User: The target is an ABC metal ion transporter from Actinomycetes: MIIVRELTVRYPGASQPALDAVDAEFEPAAVTVLWGHNGSGKSTLLQVLAGTLPPTSGSVHGVRGSVAYVPQHTRVPELLPLTVRGAVEMGTWRRLGWWRRLGRDDRRSIENACARIGLDTLARRRFSDLSGGQRQRVLLAQAIVERADVVLLDEPATGLDAASRAVIDDVVAAEARRGAAVVMATHHEEHRALADRIVTLTNGRVDREREQAS
The starting minibinder is: MSRLQKKAAQALAWLAVNTELLQQIRGGLGDDESFDFLREKAERVFEKFKKGKEYEISDEEFERLDKILRKFYR

Predicted structure:
Amino acid sequence: MIIVRELTVRYPGASQPALDAVDAEFEPAAVTVLWGHNGSGKSTLLQVLAGTLPPTSGSVHGVRGSVAYVPQHTRVPELLPLTVRGAVEMGTWRRLGWWRRLGRDDRRSIENACARIGLDTLARRRFSDLSGGQRQRVLLAQAIVERADVVLLDEPATGLDAASRAVIDDVVAAEARRGAAVVMATHHEEHRALADRIVTLTNGRVDREREQAS
Amino acid sequence: MSRLQKKAAQALAWLAVNTELLQQIRGGLGDDESFDFLREKAERVFEKFKKGKEYEISDEEFERLDKILRKFYR
Repeated sequence: MIIVRELTVRYPGASQPALDAVDAEFEPAAVTVLWGHNGSGKSTLLQVLAGTLPPTSGSVHGVRGSVAYVPQHTRVPELLPLTVRGAVEMGTWRRLGWWRRLGRDDRRSIENACARIGLDTLARRRFSDLSGGQRQRVLLAQAIVERADVVLLDEPATGLDAASRAVIDDVVAAEARRGAAVVMATHHEEHRALADRIVTLTNGRVDREREQAS
Repeated sequence: MSRLQKKAAQALAWLAVNTELLQQIRGGLGDDESFDFLREKAERVFEKFKKGKEYEISDEEFERLDKILRKFYR
């Protein structure tokens, strides 16, 4: 179980902390939805959980194993020489290292992940040529191949059509069933139905009056 | 350049632009010299690609990168 205690994050020059004494818990084998407006601290909390942003004060415990982070915006230079398949293959790095020859089972895992996210016909396409939603799906396929213990998604499928959203939703649920701790930041009401637990953020604070079951 | 060396060049180009993954690797290596070598190589590979060129990873470079990343992945 991931435990966040009195977590505070203040960016230099900010008049208010981005997170202010946040207490939260994120269970394995479950989907936790971080729900709130853009600017409520959702991305900041995900970055702390991903280990890329140190807290100003407070603590994070129980982040164990591999962490996959699917950001809202993937900044990808136009000339990046990485294919869709290449990006998904990088999911094997933590388990196998990036130099090892892939075995038959590893190749099947990569192929199955690409098919599951609906991008198997684009495997040779450059990652930089994809739409934002397609890039998010590729990064999610990478997390599937990695068998990540923690999966963090920041506003997934924003701006996507319904079919693309359904693909992401099904994968999120399946990764939780596999045993991952899934944390999904969103401001869309329809994503609440995926949640086993909802953590509502308002102005960098957990809103405990809104934590009741639907 | 071997198939693995081509994969390594692509991976290094990705590392040059993936700040989150670089930070995870830095934390996991615990060795500034190894991390500095990795980061510098990633930047050089990406700079070549920006110019429409391919960086040719030598066998010596590949072996050193392999040793570094085996430390990170155990």

Advisor: Every structure and binding outcome here comes from computation rather than experiment.

User: True or false: the R3F/F62L mutant would outperform the starting binder.

Advisor: False, they are predicted to tie, so the start remains the incumbent. Binder Phe3 only grazes target Arg101, where Arg3 had no steady partner. Binder positions 62 and 69 both lose touch with target Trp99, at no evident net cost.

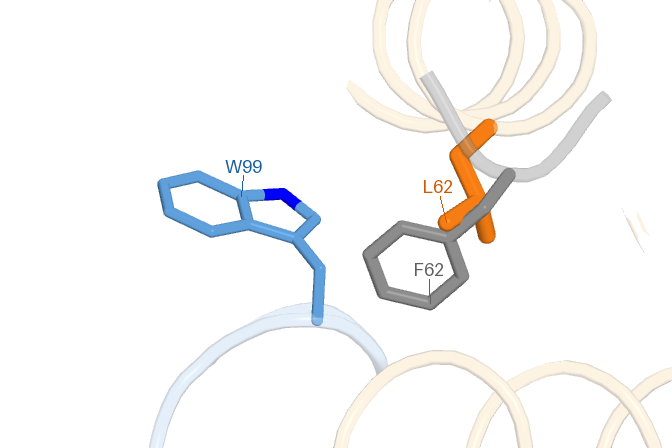
F62L beside target Trp99, with the old side chain gray, the new one orange and the target blue. Dashes in these pictures mark polar contacts in a single prediction; the text counts only contacts that most of the models share.

User: What's the effect of Q10E on binding?

Advisor: Neutral, by prediction, and it isn't kept. Glutamine and glutamate both merely brush target Pro81 and Met90, perhaps too lightly for the charge to matter.

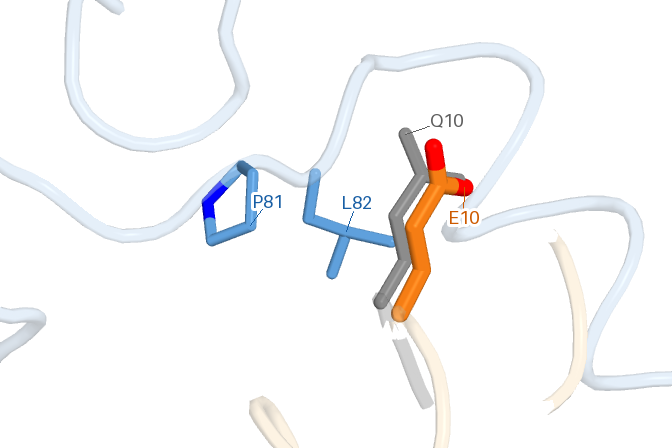
Q10E with target Pro81 and Leu82.

User: Suppose A11F/F49A were introduced. What would happen?

Advisor: Predicted binding improves greatly, making this the incumbent. In binder helix 1, Ala11 lay against target Trp93 and Trp98; Phe11 meets Met90 and Trp93, good nonpolar partners for a ring. In helix 3, Phe49 touched target Pro81, while the smaller Ala49 sits against Pro77 and Leu80. The pose shifts: binder Arg3 gains a hydrogen bond to the target's Trp99 backbone, and binder Lys7 trades its salt bridge with target Glu89 for contact with Trp93. Redistributing bulk may seat the binder better, but neither mutation can be credited alone.

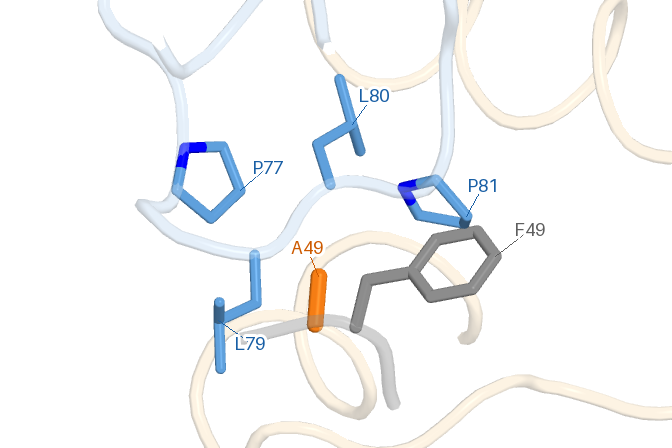
F49A with target Pro77, Leu80 and Pro81, the old binder laid onto the new pose.

User: True or false: K7V/F46R would beat the incumbent.

Advisor: False, it is predicted to bind far worse and is dropped. Binder Val7 still touches target Trp93 and Trp98, but cannot make lysine's hydrogen bonds to the Trp98 and Arg100 backbone. In helix 3, Arg46 keeps phenylalanine's contact with target Pro77, placing a charge beside a nonpolar ring. Either change could be responsible.

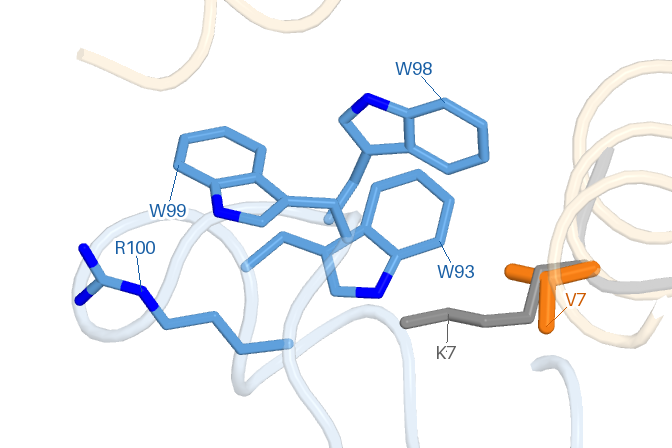
K7V with target Trp93, Trp98 and Arg100.

User: What does A9V do?

Advisor: Positive: modelled binding improves, and this becomes the incumbent. Ala9 in binder helix 1 had no steady contact, whereas Val9 reaches target Pro81, as binder Val45 now does too. Enclosing the proline apparently outweighs the loss of hydrogen bonds from binder Lys7 and Gln10 to the target backbone at Arg100 and Pro81.

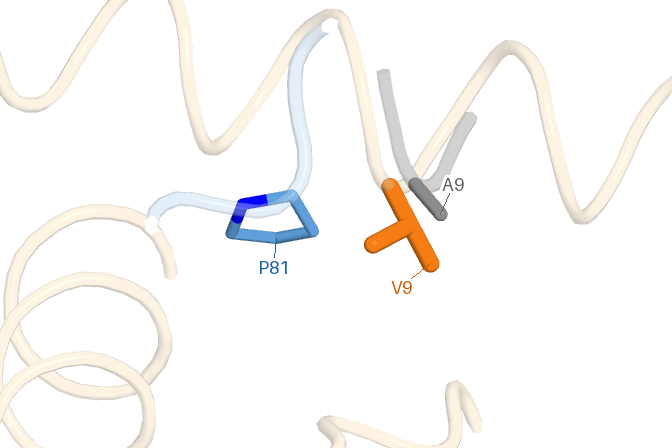
A9V beside target Pro81.

User: Suppose the binder took W14F. What then?

Advisor: Binding is expected to improve, and the mutation carries forward. This helix 1 ring stays against target Leu82, Met90 and Leu139, exchanging Phe127 for Gln142. Binder Gln24 also gains a hydrogen bond to the target's Val67 backbone. The smaller ring may fit this largely hydrophobic patch more comfortably.

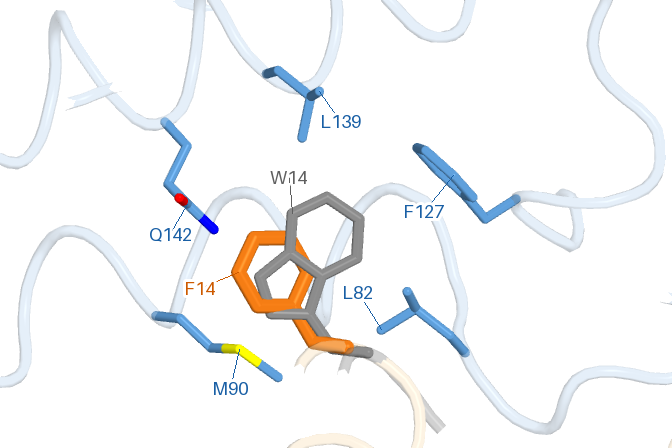
W14F among target Leu82, Met90, Phe127, Leu139 and Gln142.

User: True or false: R3F/K7R would outperform the incumbent.

Advisor: False, the prediction is a tie, so the incumbent stays. Binder Phe3 still lies against target Arg101, removing a like-charge pairing but forfeiting the hydrogen bond to Trp99's backbone. Binder Arg7 keeps lysine's contacts and adds a bond to the target's Arg100 backbone. These changes may cancel, or each may matter little.

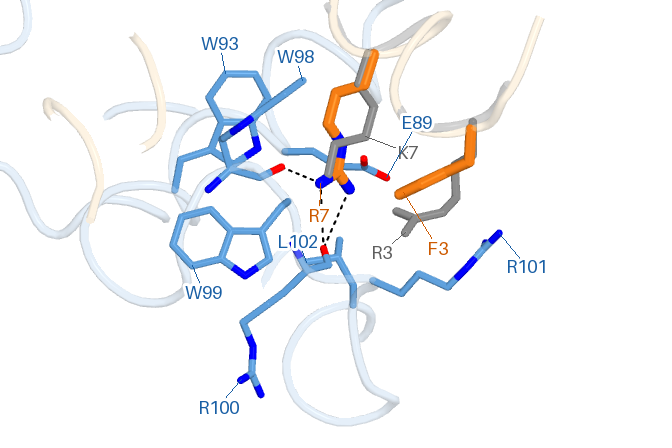
R3F/K7R with target Trp93, Trp98, Trp99, Arg100 and Arg101.

User: A verdict on the effect of Q10E/F62L?

Advisor: Neutral, as computed, and neither is adopted. Binder Gln10 now rests on target Leu82 and hydrogen-bonds to Thr83's side chain and backbone, and glutamate does the same. In helix 4, Leu62 preserves phenylalanine's contact with target Trp98.

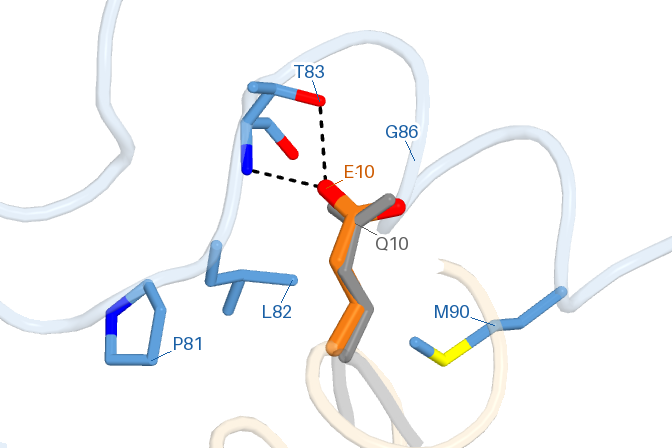
Q10E with target Pro81, Leu82 and Thr83.

User: Suppose F62L came alone. What would happen to binding?

Advisor: Little change is predicted, so binder Phe62 stays. Either side chain reaches target Trp98, suggesting this contact needs no aromatic ring.

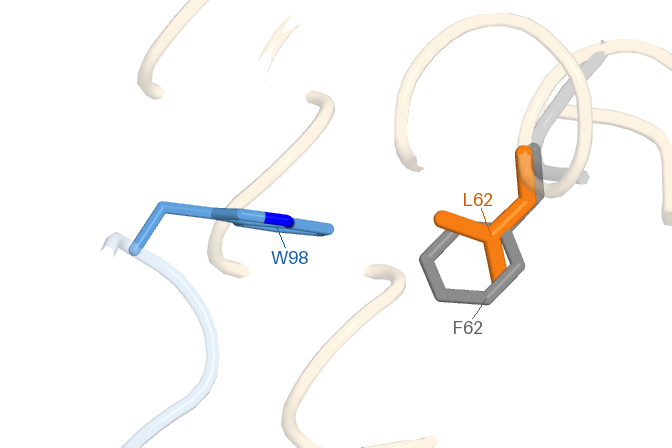
F62L beside target Trp98.

User: True or false: the L4Y/A13Y mutant would bind better than the incumbent.

Advisor: False, its predicted binding is much weaker, and it is discarded. In binder helix 1, Leu4 touched target Trp98 and Trp99, but Tyr4 retains only Trp99. Binder Tyr13 adds target Leu82 to alanine's Leu80 and Pro81, yet binder Val9 loses Pro81 and Val17 loses Leu80. The bulky rings may displace their neighbours, though their separate effects are unknown.

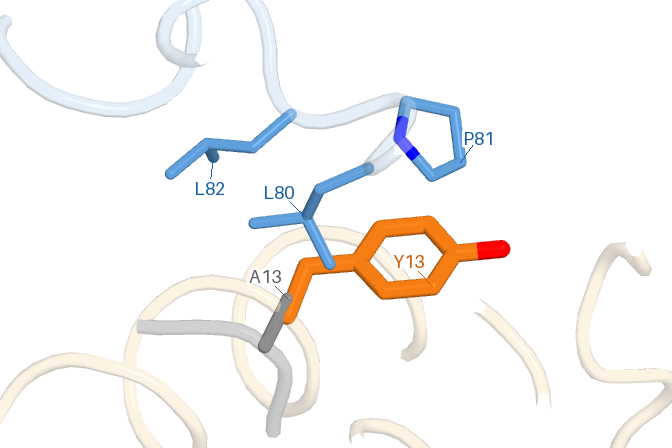
A13Y with target Leu80, Pro81 and Leu82.

User: What's the effect of F46V?

Advisor: Neutral in the predictions, leaving the incumbent in place. Binder Val46 touches target Pro77 as phenylalanine did, although binder Ala49 loses that proline and binder Val17 moves from target Thr74 and Leu80 to Phe127. A smaller nonpolar side chain seems sufficient.

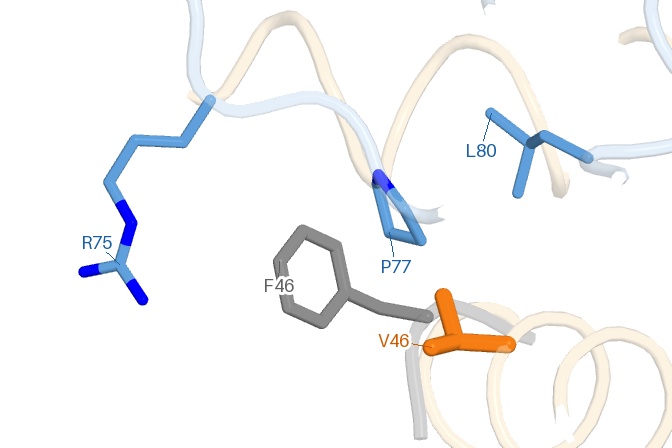
F46V with target Arg75, Pro77 and Leu80.

User: Suppose K7R were made by itself. How would binding respond?

Advisor: It is expected to stay about the same, so binder Lys7 remains. Both long, positive side chains lie along target Trp93 and Trp98 and hydrogen-bond to the Trp98 backbone. Arginine's extra bond to the target's Arg100 backbone brings no apparent benefit.

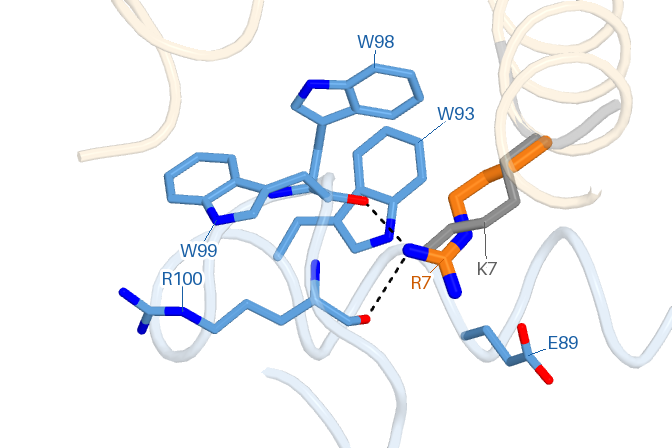
K7R with target Trp93, Trp98 and Arg100.

User: True or false: Q23N/L69Y would surpass the incumbent.

Advisor: False, it is predicted to fall far short and isn't kept. In binder helix 2, Asn23 retains glutamine's contact with target Thr52. In helix 4, Leu69 touched only target Trp98; Tyr69 adds Trp93 and Trp99 and bonds to the Trp93 backbone. However, binder Leu4 loses target Trp98 and binder Phe11 loses target Met90. Tyrosine may crowd helix 1, but the mutations aren't tested separately.

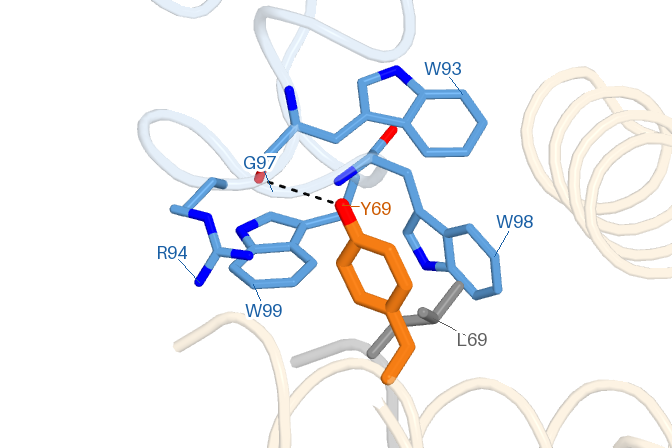
L69Y with target Trp93, Trp98 and Trp99.

User: And the effect of L69A/R70L?

Advisor: Negative, by a large predicted margin, so the incumbent holds. Binder Ala69 keeps target Trp98 and adds Trp99, while binder Leu70 gives up arginine's contact with Trp99. Binder Leu4 and Lys7 lose target Trp98 and Trp93, respectively. Trimming helix 4 may disturb how these tryptophans sit against helix 1.

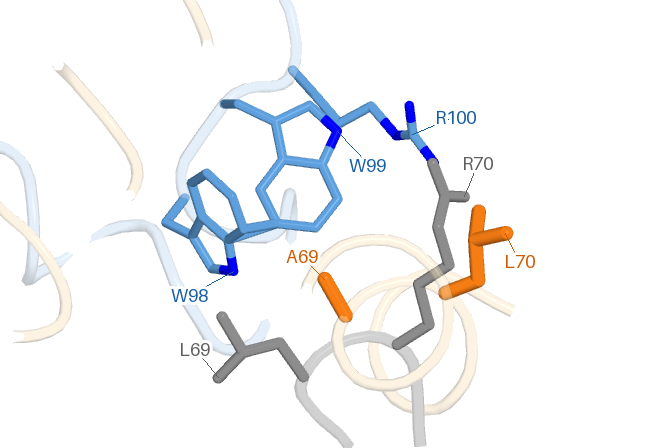
L69A/R70L with target Trp98, Trp99 and Arg100.

User: Suppose A13V/Q24M were introduced. What would happen?

Advisor: Modelled binding weakens sharply, and the mutant is set aside. Binder Val13 gains target Leu82, but binder Val9 loses target Pro81, and binder Gln10 loses target Leu82 and its bond to the Thr83 backbone. In helix 2, Met24 touches target Ala50, Thr52 and Val67 without glutamine's hydrogen bond to the Val67 backbone. Crowding, lost hydrogen bonds or both could explain it.

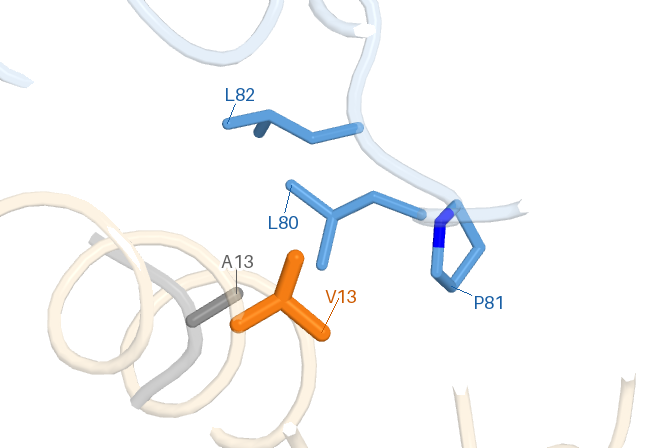
A13V with target Leu80, Pro81 and Leu82.

User: Which design is best overall?

Advisor: The one carrying A9V/A11F/W14F/F49A, predicted to bind far better than the start, with a confidently modelled interface: MSRLQKKAVQFLAFLAVNTELLQQIRGGLGDDESFDFLREKAERVFEKAKKGKEYEISDEEFERLDKILRKFYR

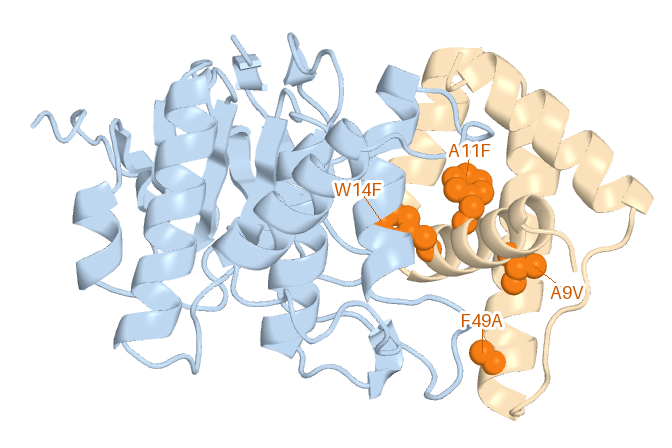
The final complex, with the target pale blue, the binder pale orange and the side chains that differ from the start as orange spheres.

User: What does this target want from a binder?

Advisor: The predictions favor well-sized nonpolar side chains along binder helix 1. The clearest evidence is for Val9 against target Pro81, and phenylalanine over tryptophan at 14, against target Leu82, Met90 and Leu139. Binder Phe11 and Ala49 are favored as a pair.

Around the target's Trp93, Trp98 and Trp99, they favor keeping binder Leu4, Leu69 and Arg70, with a long hydrogen-bond donor, lysine or arginine, at 7. Binder Gln10 and Gln24 supply hydrogen bonds elsewhere. The binder tolerates Glu10, Val46 and Leu62.

They argue against enlarging binder Ala13, resizing Leu69, putting a charge at 46 or removing the hydrogen bonding at 7 and 24, though each warning rests on paired mutations. Extra contacts at one position are a poor guide to predicted binding when its neighbours lose theirs.